User: The target is a bacterial DUF3892 domain-containing protein: MTEIEITGIRKDNGNHENPFEAISHYRWVQHGTDNGGISPRLKVVGWLDDGVKAYVERVRPRAYCYVNTSRNGTRFLQTEADATEQNNLLKLPEV

The starting antibody Fv, numbered sequentially along each chain: VH: EVQLEESGPELVRPGTSVKISCKASGYNFLKGLIGWVKQRPGHGFEWIGDILPEIGFATNNEKFRGKAILTADTSSSTAYMQLSSLTSEDSAVYFCARGAEPGIRYGYWGQGTSVTVSS VL: DIVLTQAAFSNPVTLGASASISCRSSKSVVRGNGVTLLYWYLQKPGQSPQLLIYQASNRASGAPDRFSGSGSGTDFTLRISRVEAEDVGVYYCAQDYSVTITFGGGTKLEIK

Predicted complex (target, then binder):
């Protein structure tokens, strides 16, 4: 399984009832390397659909992500429910 | 039609390396992971690792760290697995596989490559 | 690693009867979004594995409708109605919940 760390977010300027929908891009780094990028939300969602594991680790222990869907049908990454708030995707630095 | 065609059987000596290929056709090779699975009698299936050709990155099962190296050549739509420092424990059938649909693991499988390590 | 446990042999069945194959997971394989990441494969003699069931209960494309999957977070069952001779082989469960994908040891379908 390919593993990536999500290290940042880019927001659009839209008005969203679900704040996860405001994220237009994720900044990511391949686990254990310097390789990374900033990619559109749906591209990263597609990687998780393909089996890539994604995590946030602003603090230990790391929090793994899953793909969730809003009531509007928008797909986005969310950390597992037992993650600390510091590892919430919405708390990541904006890029 | 999705097809995964693996390279032919290998008979090799201990201490050497072997590289197995998995040529993909019938889909966009850049989309989706290609996985590798080992099958030995009495040991069932063991997952070796996956590679995502779009970004060229692979993740190995810790049991195969240092044993298996996964690569992909997007120009030929071919994934590779190199096994190093071969021992009799590496004698097995090796499958490549890919997802059937988004979110659905290993729906398409290669025919398997037999590797026999003998002195 | 998540361990998937299967008996090595099914209870022998006659052709046309139903069979059940069990898989027990050492921990839950249900994702935070409610998706159960459990798969069933059939490997017929001399062939590659064939996906039968994904997400515990969804039949894969090309799988006969006499195959069905059920279960909860750790206990799963594959049922085969009206067993046919072509169903002979080894049935494996597999999970993709953890970082390391793991397979059950396989259950050989026996026809008496």

Reply: All structures and outcomes here are computed predictions, not experimental measurements.

User: The first mutant has lysine in place of VH Arg105, which hydrogen-bonds to target Gly51's backbone, and phenylalanine in place of VL Ile101, which has no steady contact. Does it bind more tightly or more loosely?

Reply: Neither; predicted binding is about the same, so the starting design remains the current lead. Lysine packs against target Met1 and Gly51, and phenylalanine against Met1. New contacts may simply offset the lost hydrogen bond.

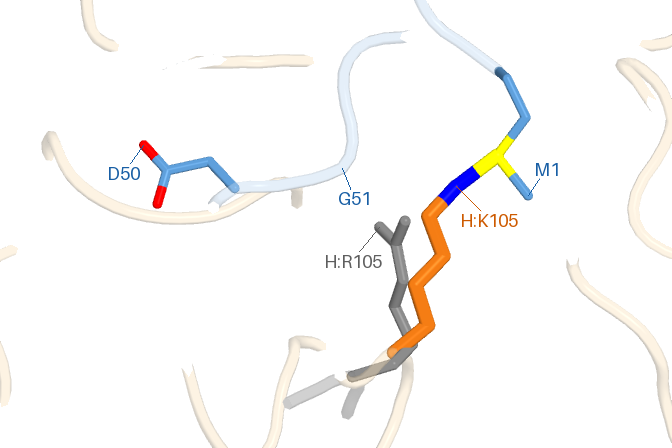
Lysine in place of VH Arg105 near target Met1, Asp50 and Gly51, with the old side chain gray, the new orange and the target blue. Dashes in these pictures mark polar contacts in a single prediction; the description keeps to bonds found in a majority of the models.

User: How does valine in place of VL Tyr97, with lysine in place of VL Ser98, rank? Both originals graze target Lys53.

Reply: Below the current lead in predicted binding, with no reliable pose. The added lysine might repel Lys53.

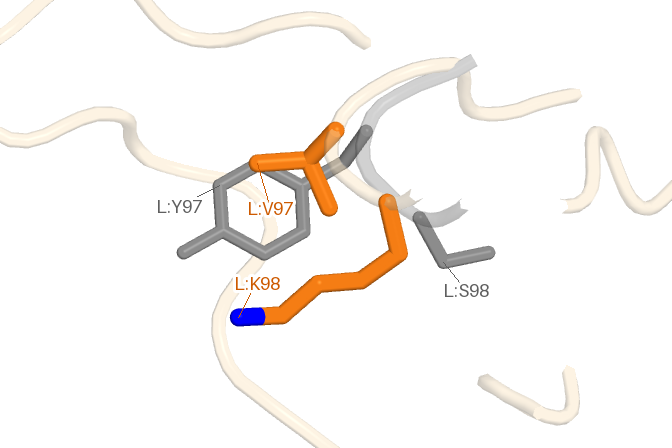
Valine in place of VL Tyr97 and lysine in place of VL Ser98.

User: Take arginine in place of VH Asp50, glutamate in place of VH Arg105 and phenylalanine in place of VL Tyr97. Asp50 brushes target Met1 and Thr2, Arg105 bonds to target Gly51, and Tyr97 grazes target Lys53. Would the hold be firmer?

Reply: No, the model expects a looser hold and cannot place the complex confidently. Two charges reverse together, so the cause is unclear.

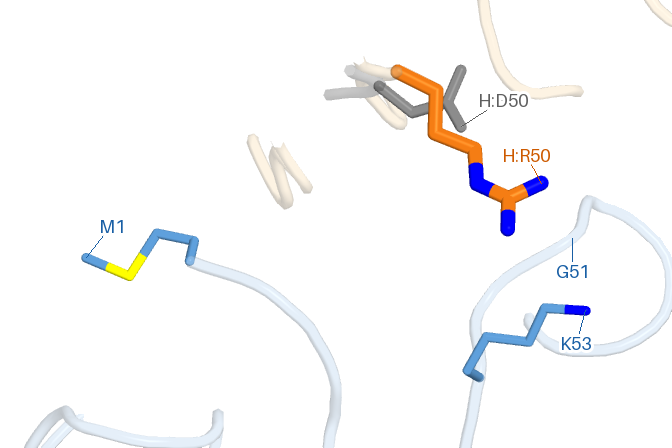
Arginine in place of VH Asp50, near target Met1, Gly51 and Lys53.

User: Methionine in place of VL Arg31, isoleucine in place of VL Asp96: good idea or bad? Arg31 lies against target Tyr66, near Lys53, and salt-bridges Glu80; Asp96's backbone bonds to target Lys53.

Reply: Bad idea; predicted binding drops and the pose is uncertain. Hydrophobic replacements probably suit this charged patch poorly.

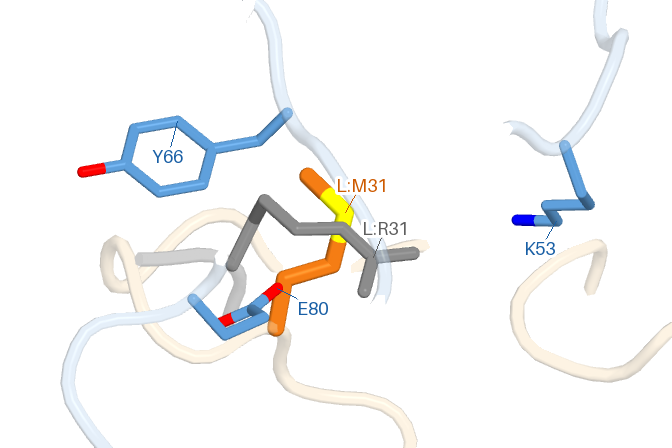
Methionine in place of VL Arg31, near target Lys53, Tyr66 and Glu80.

User: Does it hurt to put alanine in place of VH Gly32, glutamate in place of VH Asp50 and isoleucine in place of VL Val99? Respectively, these bond through the backbone to target Asp50, brush target Met1 and Thr2, and touch target Tyr64.

Reply: Yes, predicted binding suffers, and no dependable pose emerges. Every side chain grows, so crowding is possible.

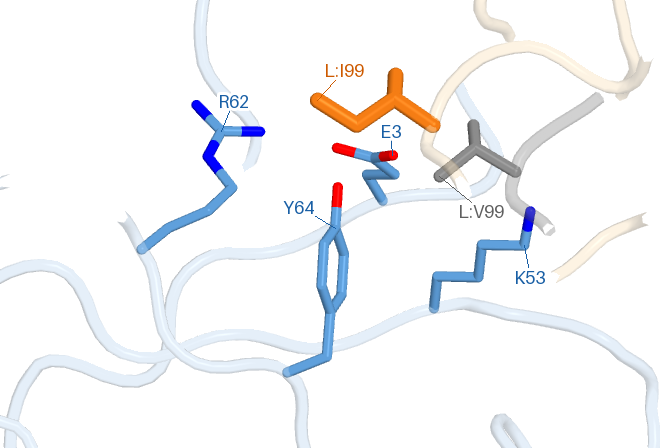
Isoleucine in place of VL Val99, near target Glu3, Lys53 and Tyr64.

User: Next come asparagine in place of VH Asp50, still brushing the target's N-terminus, and phenylalanine in place of VL Asn33, which touches target Tyr66 and bonds to Val67's backbone. Tighter or looser?

Reply: Looser, the model predicts, without settling on a pose. Phenylalanine's side chain cannot make that hydrogen bond, which may contribute.

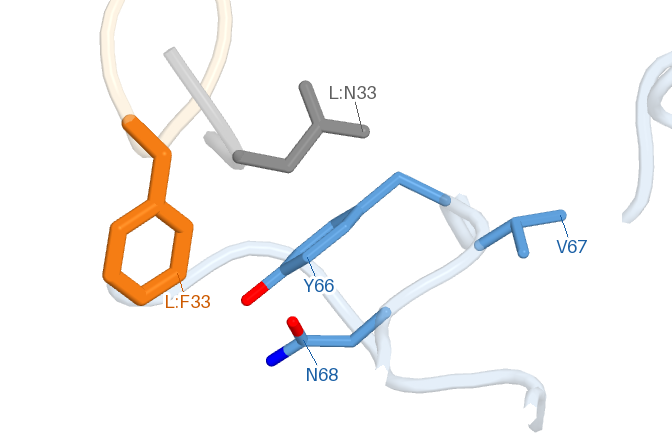
Phenylalanine in place of VL Asn33, overlaid on the earlier pose near target Tyr66, Val67 and Asn68.

User: Where does asparagine in place of VH Gly56, with leucine in place of VH Phe57, rank? In this CDR-H2 stretch, Gly56 has no steady contact, while Phe57 rests on target Thr2, Trp28 and Gln30.

Reply: Far above the current lead in predicted binding, so it takes over. Leucine packs against target Ile4, Gln30 and Val52. The backbones of VH Ile55 and Asn56 bond to target Asn35, and that of VH Ala58 to Gln30, although VH Thr59 loses some contacts. The smaller, branched leucine may let the loop settle closer, but neither mutation is tested alone.

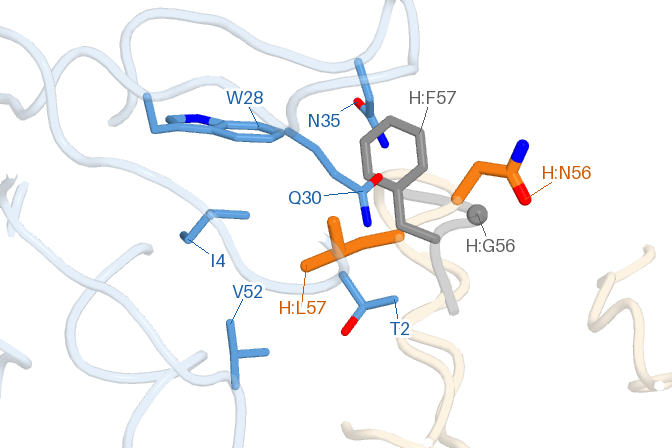
Asparagine and leucine in place of VH Gly56 and Phe57, near target Ile4, Gln30, Asn35 and Val52.

User: Consider isoleucine in place of VH Leu52, lysine in place of VL Gly32 and tryptophan in place of VL Val99. Leu52 touches target Trp47, Gly32's backbone bonds to target Glu80, and Val99 meets target Glu3 and Tyr64. A firmer hold?

Reply: No, a far weaker one is predicted, with no trustworthy pose. The two bulky VL replacements may not fit.

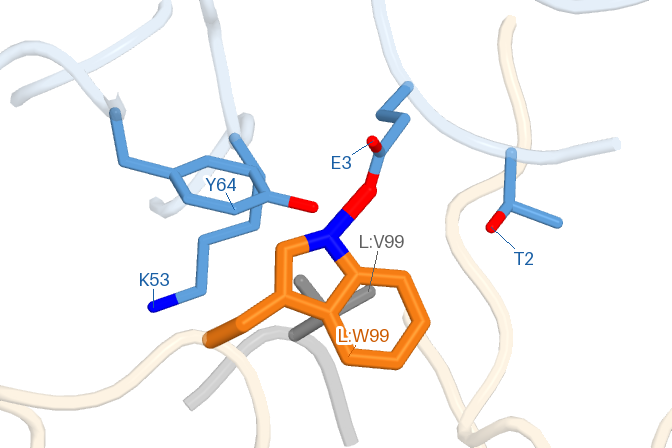
Tryptophan in place of VL Val99, near target Glu3, Lys53 and Tyr64.

User: Is it a good idea to put valine in place of VH Ala58, glycine in place of VH Glu101 and isoleucine in place of VL Val35? Only Ala58 has a steady contact, its backbone bond to target Gln30.

Reply: Yes, predicted affinity rises, making this the current lead. Valine keeps that bond, isoleucine makes no steady contact, glycine grazes target Asp49, and neighboring VH Pro102 packs against Asp49. Removing a negative charge near that aspartate plausibly helps, though the credit cannot be divided.

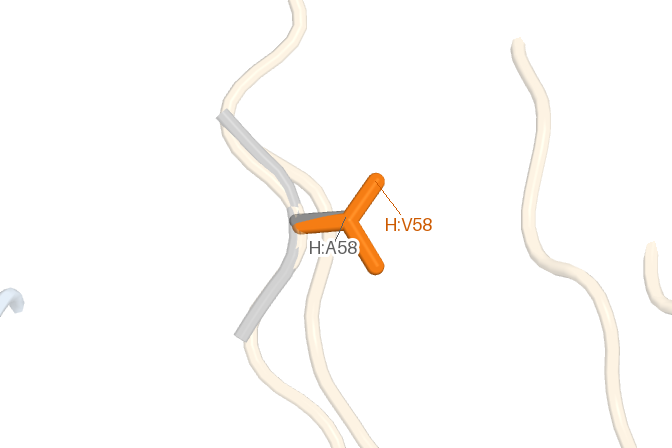
Valine in place of VH Ala58.

User: Does valine in place of VH Ile55, with leucine in place of VH Thr59, hurt? Ile55 touches target Trp28 and Trp47 and bonds to Asn35; Thr59 touches target Thr2 and bonds to its backbone.

Reply: No, it helps predicted binding and becomes the current lead. Valine preserves those contacts, while leucine trades the hydrogen bond for packing against target Thr2 and Val52. VH Trp47 now reaches Thr2, and VH Asn60 pairs backbones with target Met1. Extra hydrophobic burial may explain the gain.

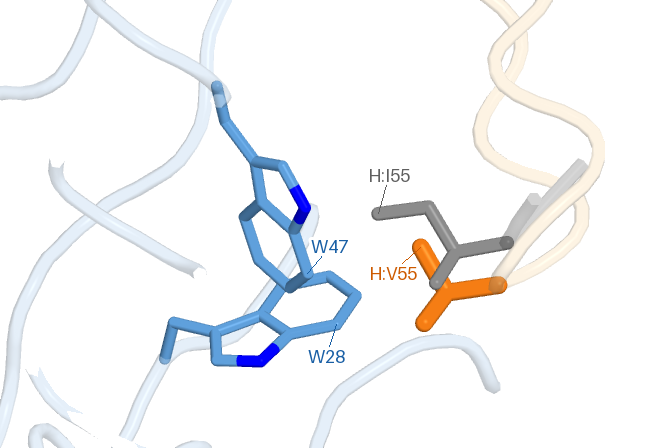
Valine in place of VH Ile55, beside target Trp28 and Trp47.

User: Now serine in place of VH Arg105, currently near the like charge of target Lys53, and phenylalanine in place of VL Asn33, which still contacts target Tyr66 and Val67. Tighter or looser?

Reply: Much looser, by prediction, with an unresolved pose. Both mutants carrying this phenylalanine fall behind, suggesting that asparagine matters, though neither isolates it.

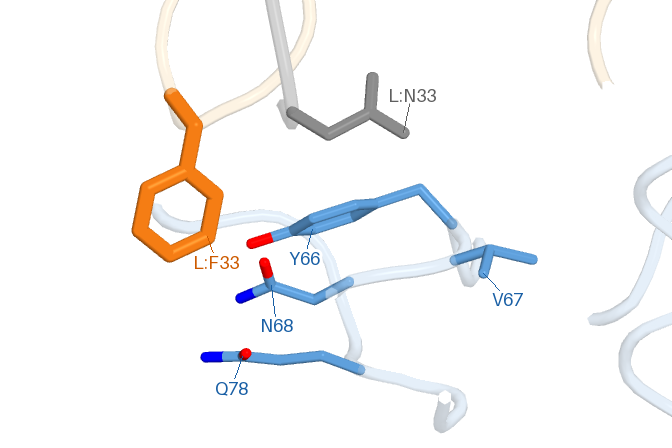
Phenylalanine in place of VL Asn33, near target Tyr66, Val67 and Asn68.

User: How would you rank isoleucine in place of VH Leu52, glycine in place of VH Pro102 and alanine in place of VL Gly32? The originals contact target Trp47, Asp49 and Glu80, respectively.

Reply: Far below the current lead in modelled binding. Isoleucine still touches Trp47, but glycine loses Asp49, and alanine touches target Tyr66 instead of bonding to Glu80. VH Glu54 also loses its bond to target Trp47. Despite new contacts elsewhere, these losses and a floppier CDR-H3 could be costly.

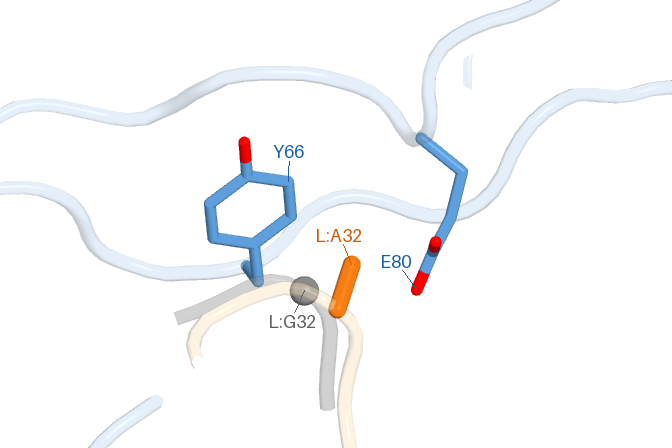
Alanine in place of VL Gly32, near target Tyr66 and Glu80.

User: Would phenylalanine in place of VH Glu54 and tyrosine in place of VL Val99 hold more firmly? Glu54 salt-bridges target Lys43 and bonds to Trp47; Val99 meets target Glu3, Lys53 and Tyr64.

Reply: No, far less firmly in the prediction, which yields no convincing pose. Phenylalanine can make neither polar link, and tyrosine may be too large.

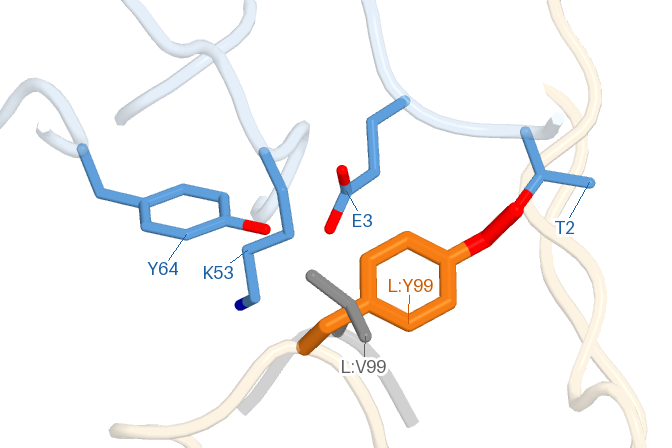
Tyrosine in place of VL Val99, near target Glu3, Lys53 and Tyr64.

User: Threonine in place of VH Leu59, lysine in place of VH Pro102: good or bad? Leu59 rests against target Thr2 and Val52, Pro102 against target Asp49.

Reply: Bad; expected binding drops. Threonine regains its bond to Thr2 but misses Val52, and VH Trp47 loses Thr2. Lysine only skims target Asp49 and Arg75. Close packing seems more valuable here than added polarity.

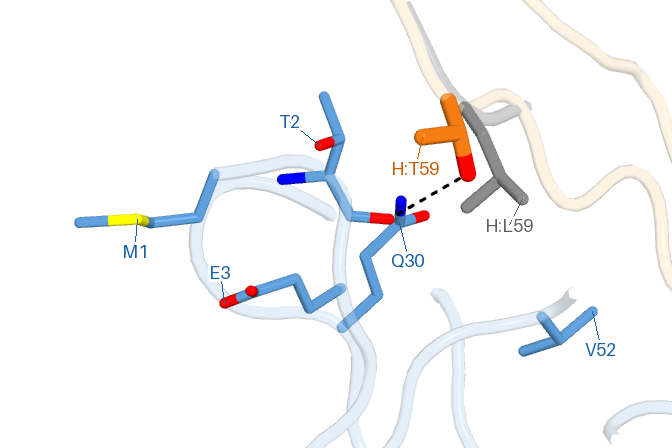
Threonine in place of VH Leu59, near target Thr2 and Val52.

User: Does methionine in place of VH Leu33, with glutamine in place of VH Arg105, hurt? Leu33 covers target Asp50, Gly51 and Val52; Arg105 sits near target Lys53.

Reply: Yes, predicted binding falls sharply. Methionine keeps the same partners, and glutamine bonds to the backbones of target Asp49 and Asp50, so the contacts do not explain it.

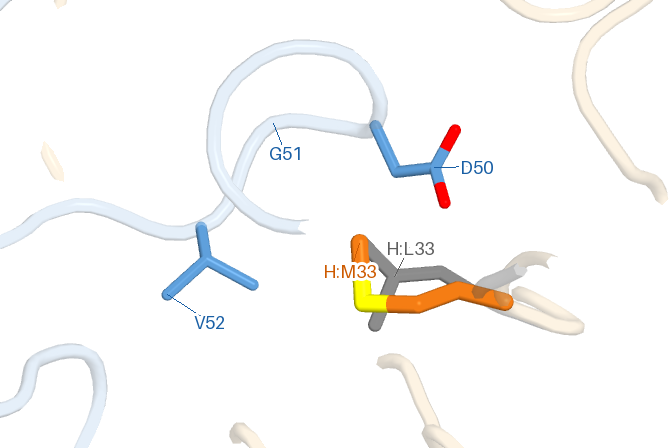
Methionine in place of VH Leu33, near target Asp50, Gly51 and Val52.

User: What about histidine in place of VH Leu52, which touches target Trp47, and glutamine in place of VH Glu54, which links target Lys43 and Trp47? Tighter or looser?

Reply: Far looser, the model indicates. Histidine leaves Trp47 for target Asp50 and Val52. Glutamine keeps the Trp47 bond but loses the salt bridge, and VH Val55 loses target Trp28. Both charge pairing and hydrophobic cover probably matter.

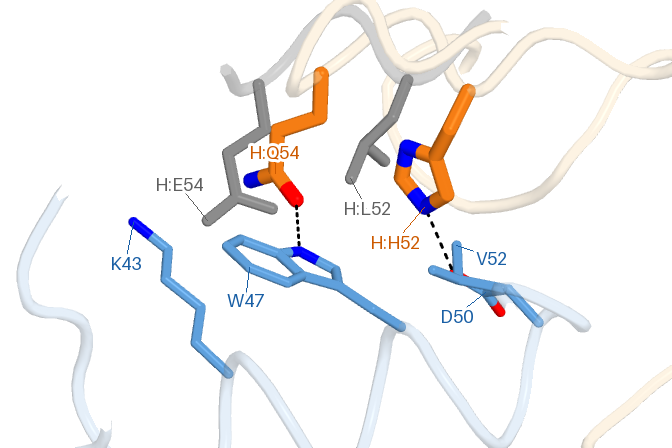
Histidine and glutamine in place of VH Leu52 and Glu54, near target Lys43, Trp47, Asp50 and Val52.

User: Which design comes out best, and what does this target want?

Reply: The current lead, predicted to bind far better than the start, carries VH Val55, Asn56, Leu57, Val58, Leu59 and Gly101, plus VL Ile35: VH: EVQLEESGPELVRPGTSVKISCKASGYNFLKGLIGWVKQRPGHGFEWIGDILPEVNLVLNNEKFRGKAILTADTSSSTAYMQLSSLTSEDSAVYFCARGAGPGIRYGYWGQGTSVTVSS VL: DIVLTQAAFSNPVTLGASASISCRSSKSVVRGNGITLLYWYLQKPGQSPQLLIYQASNRASGAPDRFSGSGSGTDFTLRISRVEAEDVGVYYCAQDYSVTITFGGGTKLEIK

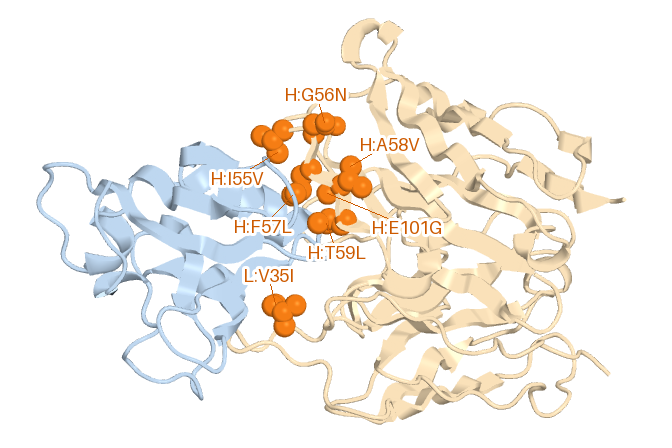
The final complex, with the target pale blue, the binder pale orange and changed side chains as orange spheres.

The predictions favor an interface centered on CDR-H2. Aliphatic side chains at VH 33, 52, 55, 57 and 59 cover target Thr2, Ile4, Trp28, Trp47 and Val52, while the loop's backbone bonds to target Gln30 and Asn35. VH Glu54 supplies a negative charge for target Lys43, and VH Pro102 packs against target Asp49. In VL, they favor keeping Arg31, Gly32 and Asn33 along target Tyr66, Val67 and Glu80, Asp96 by target Lys53, and a compact Val99 by target Tyr64.

They lean against aromatics at VL 33 or 99, enlarging VL Gly32, neutralizing VH Glu54, and replacing VH Leu52 or Pro102. Because every mutant combines mutations, each single-position preference remains an inference.